# Nanobody substitutions against UPF0235 protein KDC27_10895

The target is UPF0235 protein KDC27_10895, from an Acidobacteriota bacterium.

Target sequence: MGRITLRVQPGAAKRRVAGKVGEEWKIAVTAPPVDGKANQASIELVAAVCGTAKSSVTLIAGATARRKVFEVEGKTPEELEASFRAAGTSLR

Starting nanobody, numbered sequentially along the chain: QVQLVETGGGLVQPGGSLRLSCTASGFTFNTYLITWYRQAPGKQRELVAVILSALDEINYTDSVRGRFTISRDNTKNMVYLQMNSLKPEDTAVYYCNVGATSSWGQGTQVTVSS

Predicted complex (target, then binder):
């Protein structure tokens, strides 16, 4: 199972994969940063991007931080990176 | 795991058109990233087009932008790649995928030759 570290922007106008901040992908979610709502929205977005069930995605670090680490069952780190590259706006 | 089947390939002259289809059993496309890749002989598999309806995102690699159109029909659980103004450089086996998995189907051959 693979891990990916993401920068998460809660309270955004729309959900998106927002390109990279340094070497890490940034995602935006519309959910506010309260009561785990942004965390759950992030899990759902990761699952959609990676083509897997929400139950296969676990937030393993950074529950209260912008930088969050997700573990995805059944995916390699290379597959995770490729999925975010495909979903991002920079396909070149 | 999810199984995707590609159809619609064929032999076509330069400037011609083809429509590729990607269908699946066991899930709906409406929330997942669906991608088209292609692999030409002797080259690495490359990303061509993506659709992720959950984000209202469609994107293309630069070499096909303006010529290829990805779309979906949720009632038929299908994703399409409309390929117009085909060039010999588009000759490849085309694959669809859910996310960017390492598990690939047989693909559909597209050959553009005069």

Nothing here has been measured: all structures and effects on binding are a model's predictions.

## CDR1, CDR3 and the target's helices

Round 1 tries Leu33Phe in the nanobody's CDR1. Leu33 rests against target Val49 and Ala87, and its backbone hydrogen-bonds to that of target Ala48. The variant comes out behind in the prediction, and the starting sequence remains the working design. No reliable placement emerges for it, perhaps because a rigid ring fits poorly between the helical residues that accommodate leucine.

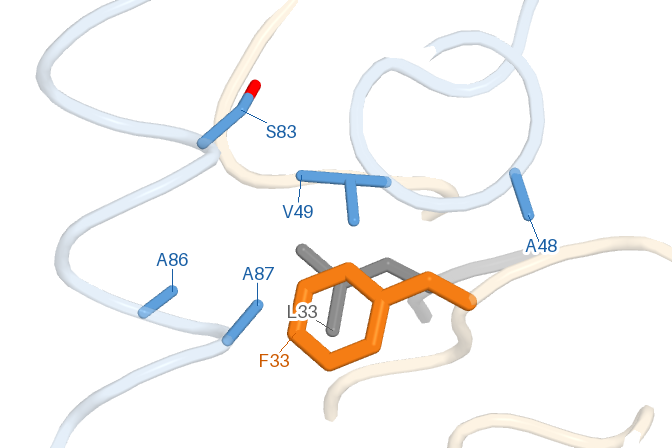
Leu33Phe near target Ala48, Val49 and Ala87, with the old side chain in gray, the new one in orange and target residues in blue. Each close-up shows one of several predicted models, with close polar atoms joined by dashes; the description keeps to bonds found in a majority of the models.

Round 2 makes Ser102Thr in CDR3, where the serine hydrogen-bonds to target Glu79 through both backbone and side chain. The modelled interaction is essentially unchanged, so serine stays. Threonine preserves this bonding and also leans on Glu79. The shared hydroxyl seems to do the useful work, with the extra methyl adding little.

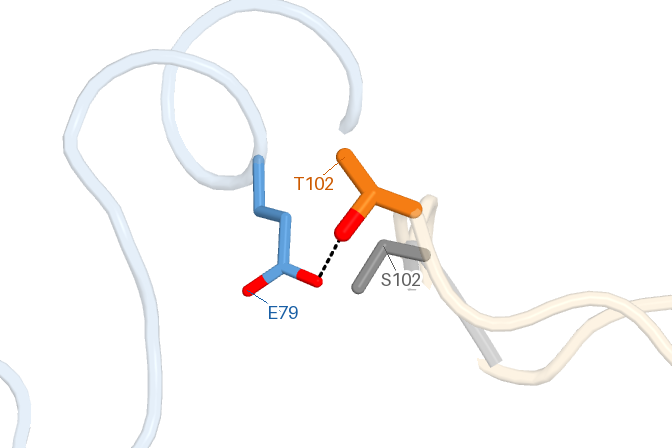
Ser102Thr beside target Glu79.

Next door, round 3 tests Thr101Ser at a residue that only grazes target Lys75 and Glu79. This is predicted to boost binding, and Ser101 enters the working design. Serine grazes the same residues, so the contacts do not explain the gain. Removing a branched side chain may let CDR3 settle more comfortably.

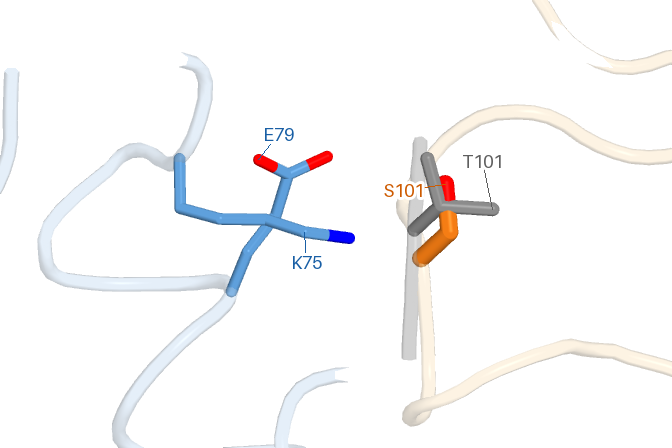
Thr101Ser near target Lys75 and Glu79.

Round 4 combines Tyr32Gly + Ser101Asn. In CDR1, Tyr32 lies against the target's loop residues Gly51 and Thr52, while Ser101 has only its glancing contacts. The modelled interaction gets much weaker, and the pair is dropped. The variant has no dependable binding position. Losing the ring is a plausible cause, but its effect cannot be separated from that of the asparagine.

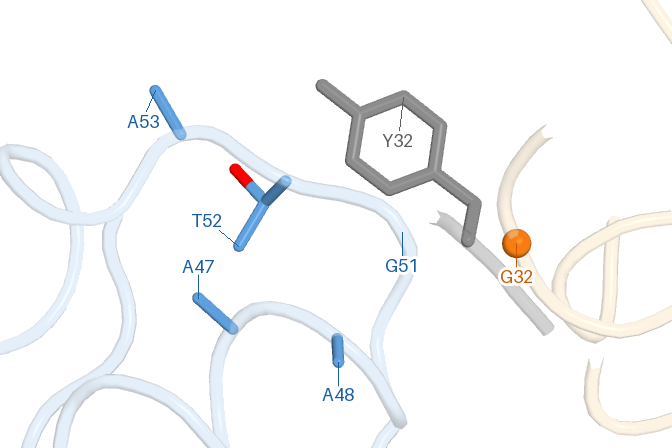
Tyr32Gly near target Ala48, Gly51 and Thr52.

Round 5 returns to the leucine touching target Val49 and Ala87, with Leu33Tyr. The variant comes out far behind in the prediction and is discarded. As with phenylalanine, its placement is uncertain. Both results suggest limited room for a ring, and tyrosine would also bring a hydroxyl into a largely nonpolar patch.

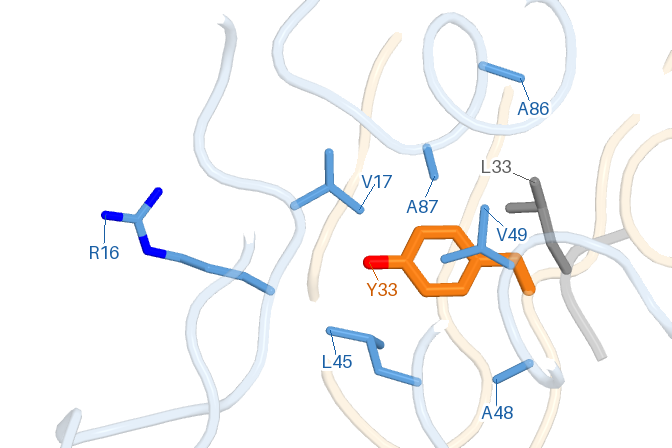
Leu33Tyr among target Leu45, Ala48, Val49 and Ala87.

## The CDR2 tip and the helix-facing loops

In round 6, Leu55Arg replaces a CDR2 residue that sits against target Arg15 and Leu45. Predicted binding holds about level, and leucine is retained. Arg55 finds no lasting partner. The hydrogen bond from the nanobody's Ala54 backbone to Arg15 disappears, as does the close fit of Ser102 against Glu79. The contacts do not explain why these losses cost so little.

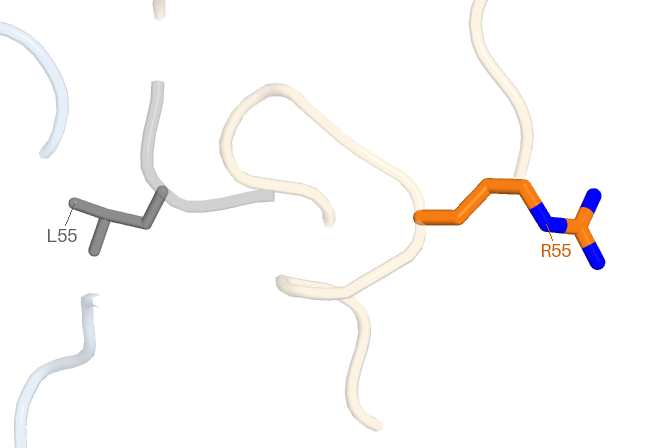
Leu55Arg with the old binder laid onto the new pose and no target residue near enough to draw.

Round 7 introduces Val98Tyr in CDR3, where valine touches target Gly51. The substitution is predicted to diminish binding and is not kept. The model cannot place this variant with confidence. Glycine allows a partner to approach the target's backbone closely, so a long aromatic side chain may simply lack room.

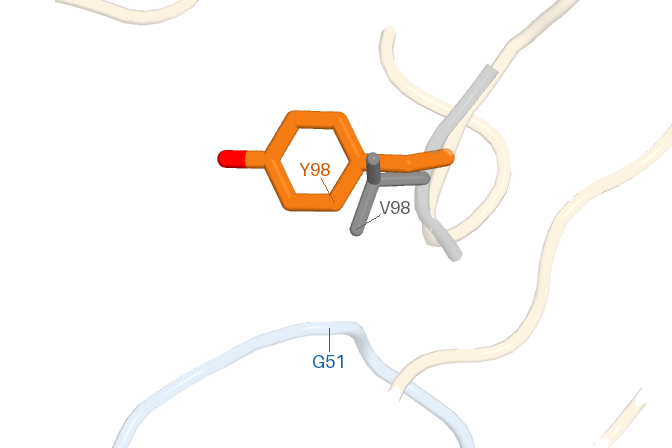
Val98Tyr beside target Gly51.

Round 8 tries Ala100Gln. This CDR3 alanine nestles against Ala82 and Ser83 on a target helix. The modelled interaction gets far weaker, so alanine remains. No convincing complex is obtained, and the likely reason is crowding: glutamine needs much more space than a methyl group.

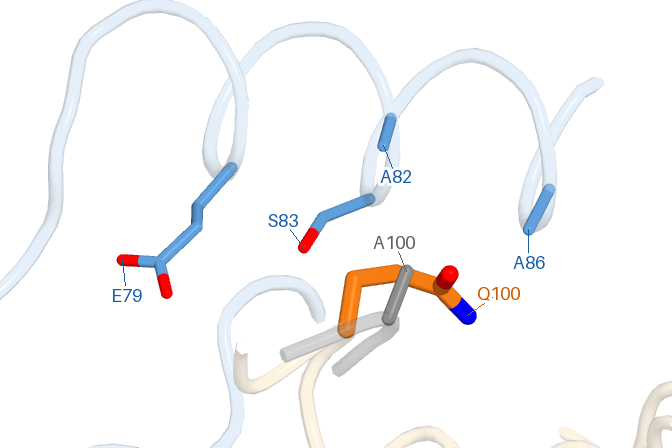
Ala100Gln near target Glu79, Ala82, Ser83 and Ala86.

Round 9 tests Leu55Asn, again exchanging the leucine that meets target Arg15 and Leu45. The variant comes out roughly even in the prediction, leaving the working design as it is. Like arginine, asparagine makes no persistent contact, and the bond from the nanobody's Ala54 to Arg15 is lost. At this stage the design apparently tolerates a disengaged CDR2 tip.

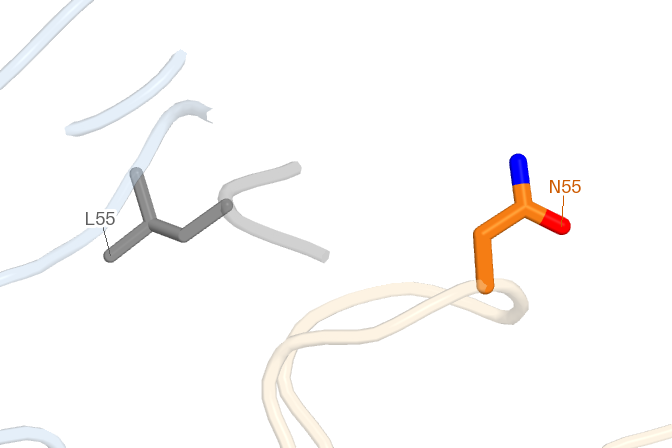
Leu55Asn with the old binder overlaid on the new pose, where no target residue lies within drawing range.

Round 10 shortens two CDR1 side chains with Leu33Val + Thr35Ser. Leu33 reaches target Val49 and Ala87, whereas Thr35 just brushes Ala86. Together they are predicted to diminish binding, and neither is adopted. The variant's position on the target is unresolved. Valine may be too short to fill leucine's space, although the serine could also contribute.

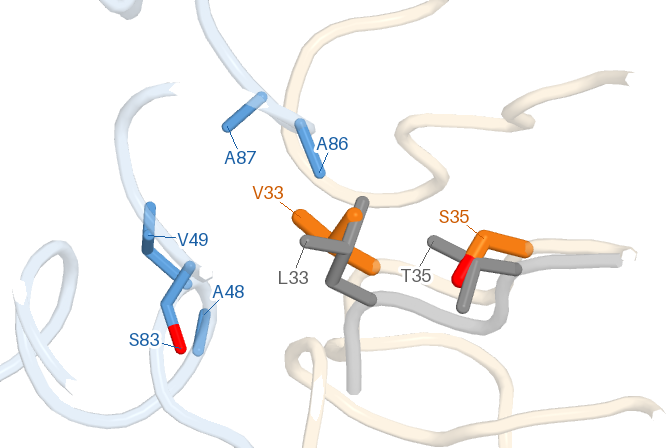
Leu33Val + Thr35Ser near target Val49, Ser83, Ala86 and Ala87.

Round 11, Ser102Gly, removes the side chain that touches and hydrogen-bonds to target Glu79. The modelled interaction weakens, and serine is kept. Gly102 retains only the backbone bond, and the nanobody's Ala100 loses its snug contact with target Ser83. Since threonine is tolerated here, a hydroxyl donating to the carboxylate probably helps hold CDR3 in place.

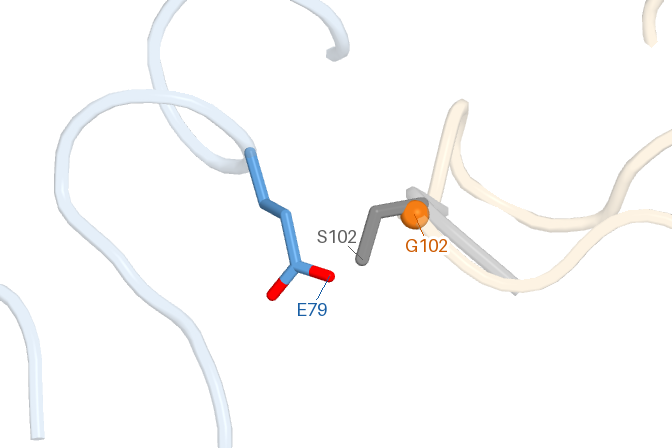
Ser102Gly beside target Glu79.

## The CDR2 flank and neighboring loops

Round 12 makes Glu57Leu, at a CDR2 glutamate with no consistent target contact. The variant comes out far ahead in the prediction and becomes the working design. Leu57 settles against target Ala87, which the nanobody's Leu33 no longer touches, and the backbone hydrogen bond to target Ser83 passes from Gly99 to Ala100. The gain may come from covering a nonpolar spot, from removing an unpartnered negative charge, or both.

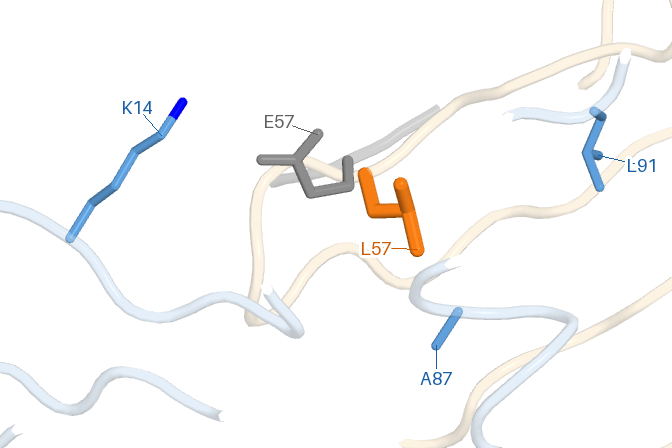
Glu57Leu near target Lys14, Ala87 and Leu91.

Round 13 pairs Leu57Lys + Ala100Gly. Leu57 touches target Ala87, while Ala100 rests on Ala82 and Ser83 and bonds to the latter through its backbone. The pair is predicted to boost binding, and both are carried forward. Lys57 still lies against Ala87 and adds a hydrogen bond to its backbone, a natural role for a hydrocarbon stem ending in an amine. Gly100 keeps only the bond to Ser83.

Elsewhere, the nanobody's Leu33 gains contact with Ser83, while its Val50, Leu52 and Val98 lose contact with target Ala86, Val49 and Gly51, respectively. The interface seems to shift a little, and neither substitution can be credited alone.

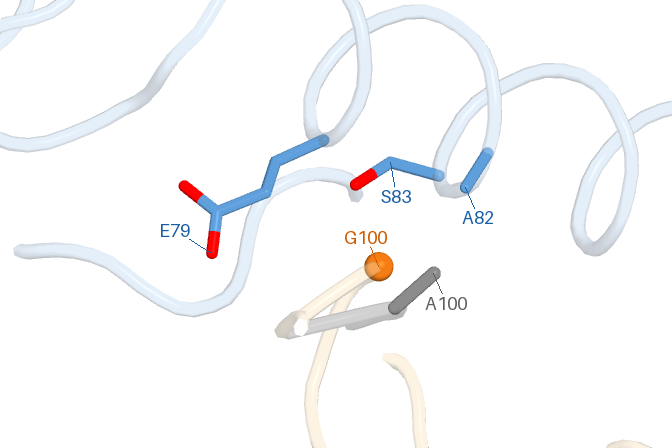
Ala100Gly near target Glu79, Ala82 and Ser83.

In round 14, Tyr32Ser takes away the ring lying over target Gly51 and Thr52. The modelled interaction gets weaker, so tyrosine stays. Serine only skims target Ala48 and Gly51. Along with the earlier glycine-containing variant, this suggests that the loop needs a broad side chain to cover it.

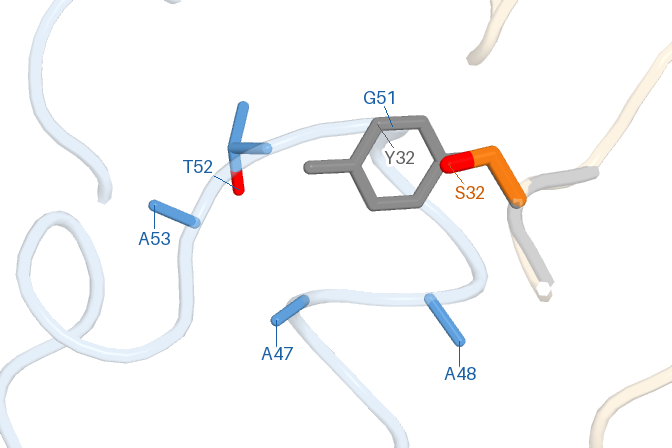
Tyr32Ser near target Ala48, Gly51 and Thr52.

Round 15 tries Leu55Phe, with the leucine now touching target Arg15, Arg16 and Leu45. This variant comes out behind in the prediction and is set aside. Phenylalanine keeps Arg15 and Leu45 but misses Arg16, and the nanobody's Asn59 gains a hydrogen bond to the backbone of target Thr89. A flat ring may match this site less well than a branched chain.

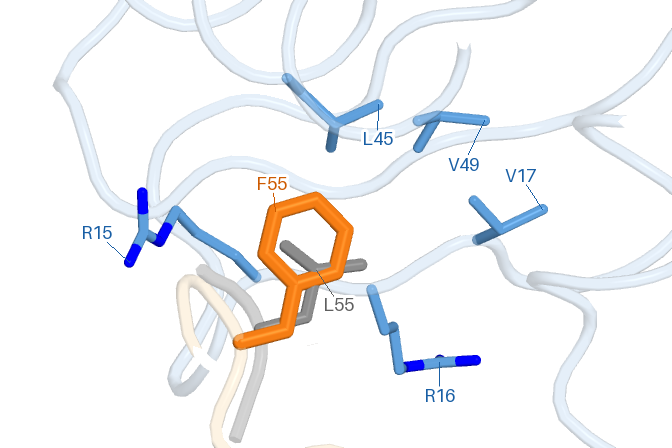
Leu55Phe among target Arg15, Arg16, Val17 and Leu45.

Round 16 trims the same leucine, between target Arg15, Arg16 and Leu45, with Leu55Ala. This is predicted to diminish binding sharply, and leucine remains. No trustworthy arrangement is found for the variant. Alanine may leave a gap, yet arginine and asparagine lose these contacts at little cost in an earlier working design. The tip may have grown more important since then, though the contacts do not settle this.

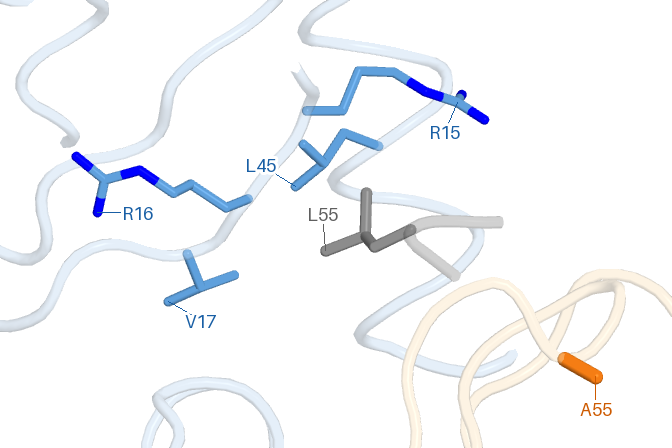
Leu55Ala laid onto the earlier design's pose, near target Arg15, Arg16, Val17 and Leu45.

## CDR2 between the target's tail and helices

Round 17 makes Asn59Asp at a CDR2 residue that touches Leu91, near the end of the target chain. The modelled interaction gets stronger, and Asp59 joins the working design. Aspartate keeps that contact and hydrogen-bonds to the Leu91 backbone. In the nanobody's framework, Thr61 now meets target Leu91 and Arg92, and Arg65 also bonds to the Leu91 backbone. A carboxylate is a good acceptor for a backbone NH, and it may steady the tail where the framework can reach it.

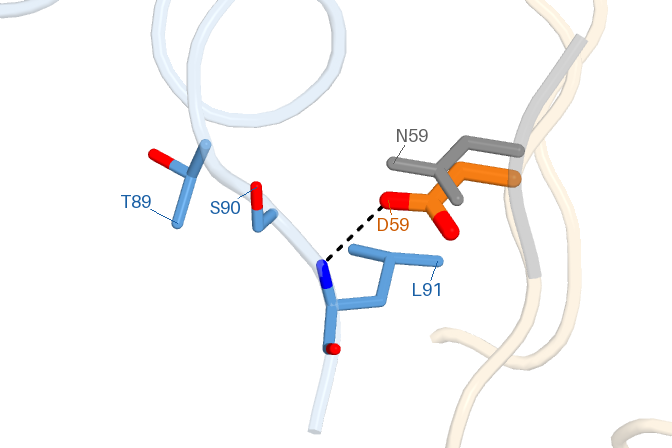
Asn59Asp beside target Thr89, Ser90 and Leu91.

Round 18 tests Leu52Trp in CDR2, where leucine sits against target Ala48. The variant comes out far behind in the prediction and is not adopted. Tryptophan spreads across target Leu45, Ala48, Val49 and Ala87. The nanobody's Leu33 regains Ala87 but loses Val49 and its backbone bond to Ala48, while Tyr32 loses target Thr52. Framework Arg65 also ends up near the like-charged target Arg92. The large ring probably wins its contacts by displacing more valuable ones in CDR1.

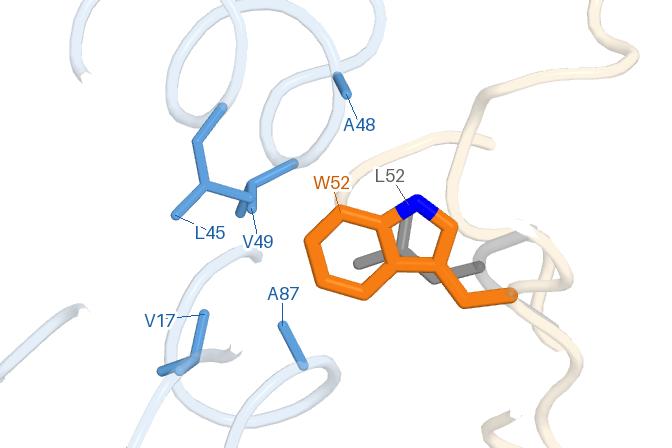
Leu52Trp among target Leu45, Ala48, Val49 and Ala87.

## The whole interface

The best design is that of round 17, carrying Glu57Lys + Asn59Asp + Ala100Gly + Thr101Ser. It comes out far ahead of the starting nanobody in the prediction, with a confidently modelled interface.

Its sequence: QVQLVETGGGLVQPGGSLRLSCTASGFTFNTYLITWYRQAPGKQRELVAVILSALDKIDYTDSVRGRFTISRDNTKNMVYLQMNSLKPEDTAVYYCNVGGSSSWGQGTQVTVSS

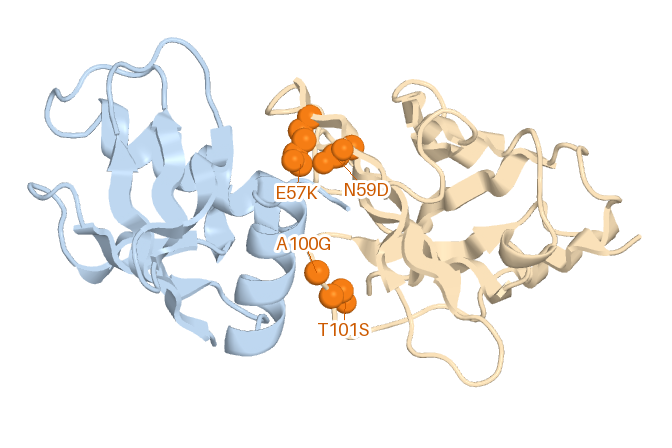
The final complex, with the target in pale blue, the binder in pale orange and side chains that differ from the start as orange spheres.

On the target surface around Ala48, Val49 and Gly51, the predictions favor a close fit with the backbone bond to Ala48 intact. That means leucine at nanobody positions 33 and 52, valine at 98, and a broad tyrosine at 32 covering target Gly51 and Thr52. They disfavor aromatic rings at 33, 52 and 98, and a small residue at 32.

Along the helix bearing target Glu79 and Ser83, they favor a compact CDR3. Nanobody Gly99 and Gly100 offer backbone bonds to Ser83, serine suits 101, and a hydroxyl at 102 engages Glu79. Glutamine at 100 and glycine at 102 are best avoided.

In CDR2, the predictions favor leucine at 55 against target Arg15, Arg16 and Leu45, over phenylalanine and especially alanine, although polar replacements are neutral in an earlier design. At 57 they prefer a side chain that reaches target Ala87, either leucine or, alongside Gly100, lysine, over the original glutamate. Aspartate at 59 engages the backbone of target Leu91, with the framework supporting the tail. Throughout, they favor side chains that suit the available space and preserve their neighbors' hydrogen bonds over those that merely touch more of the target.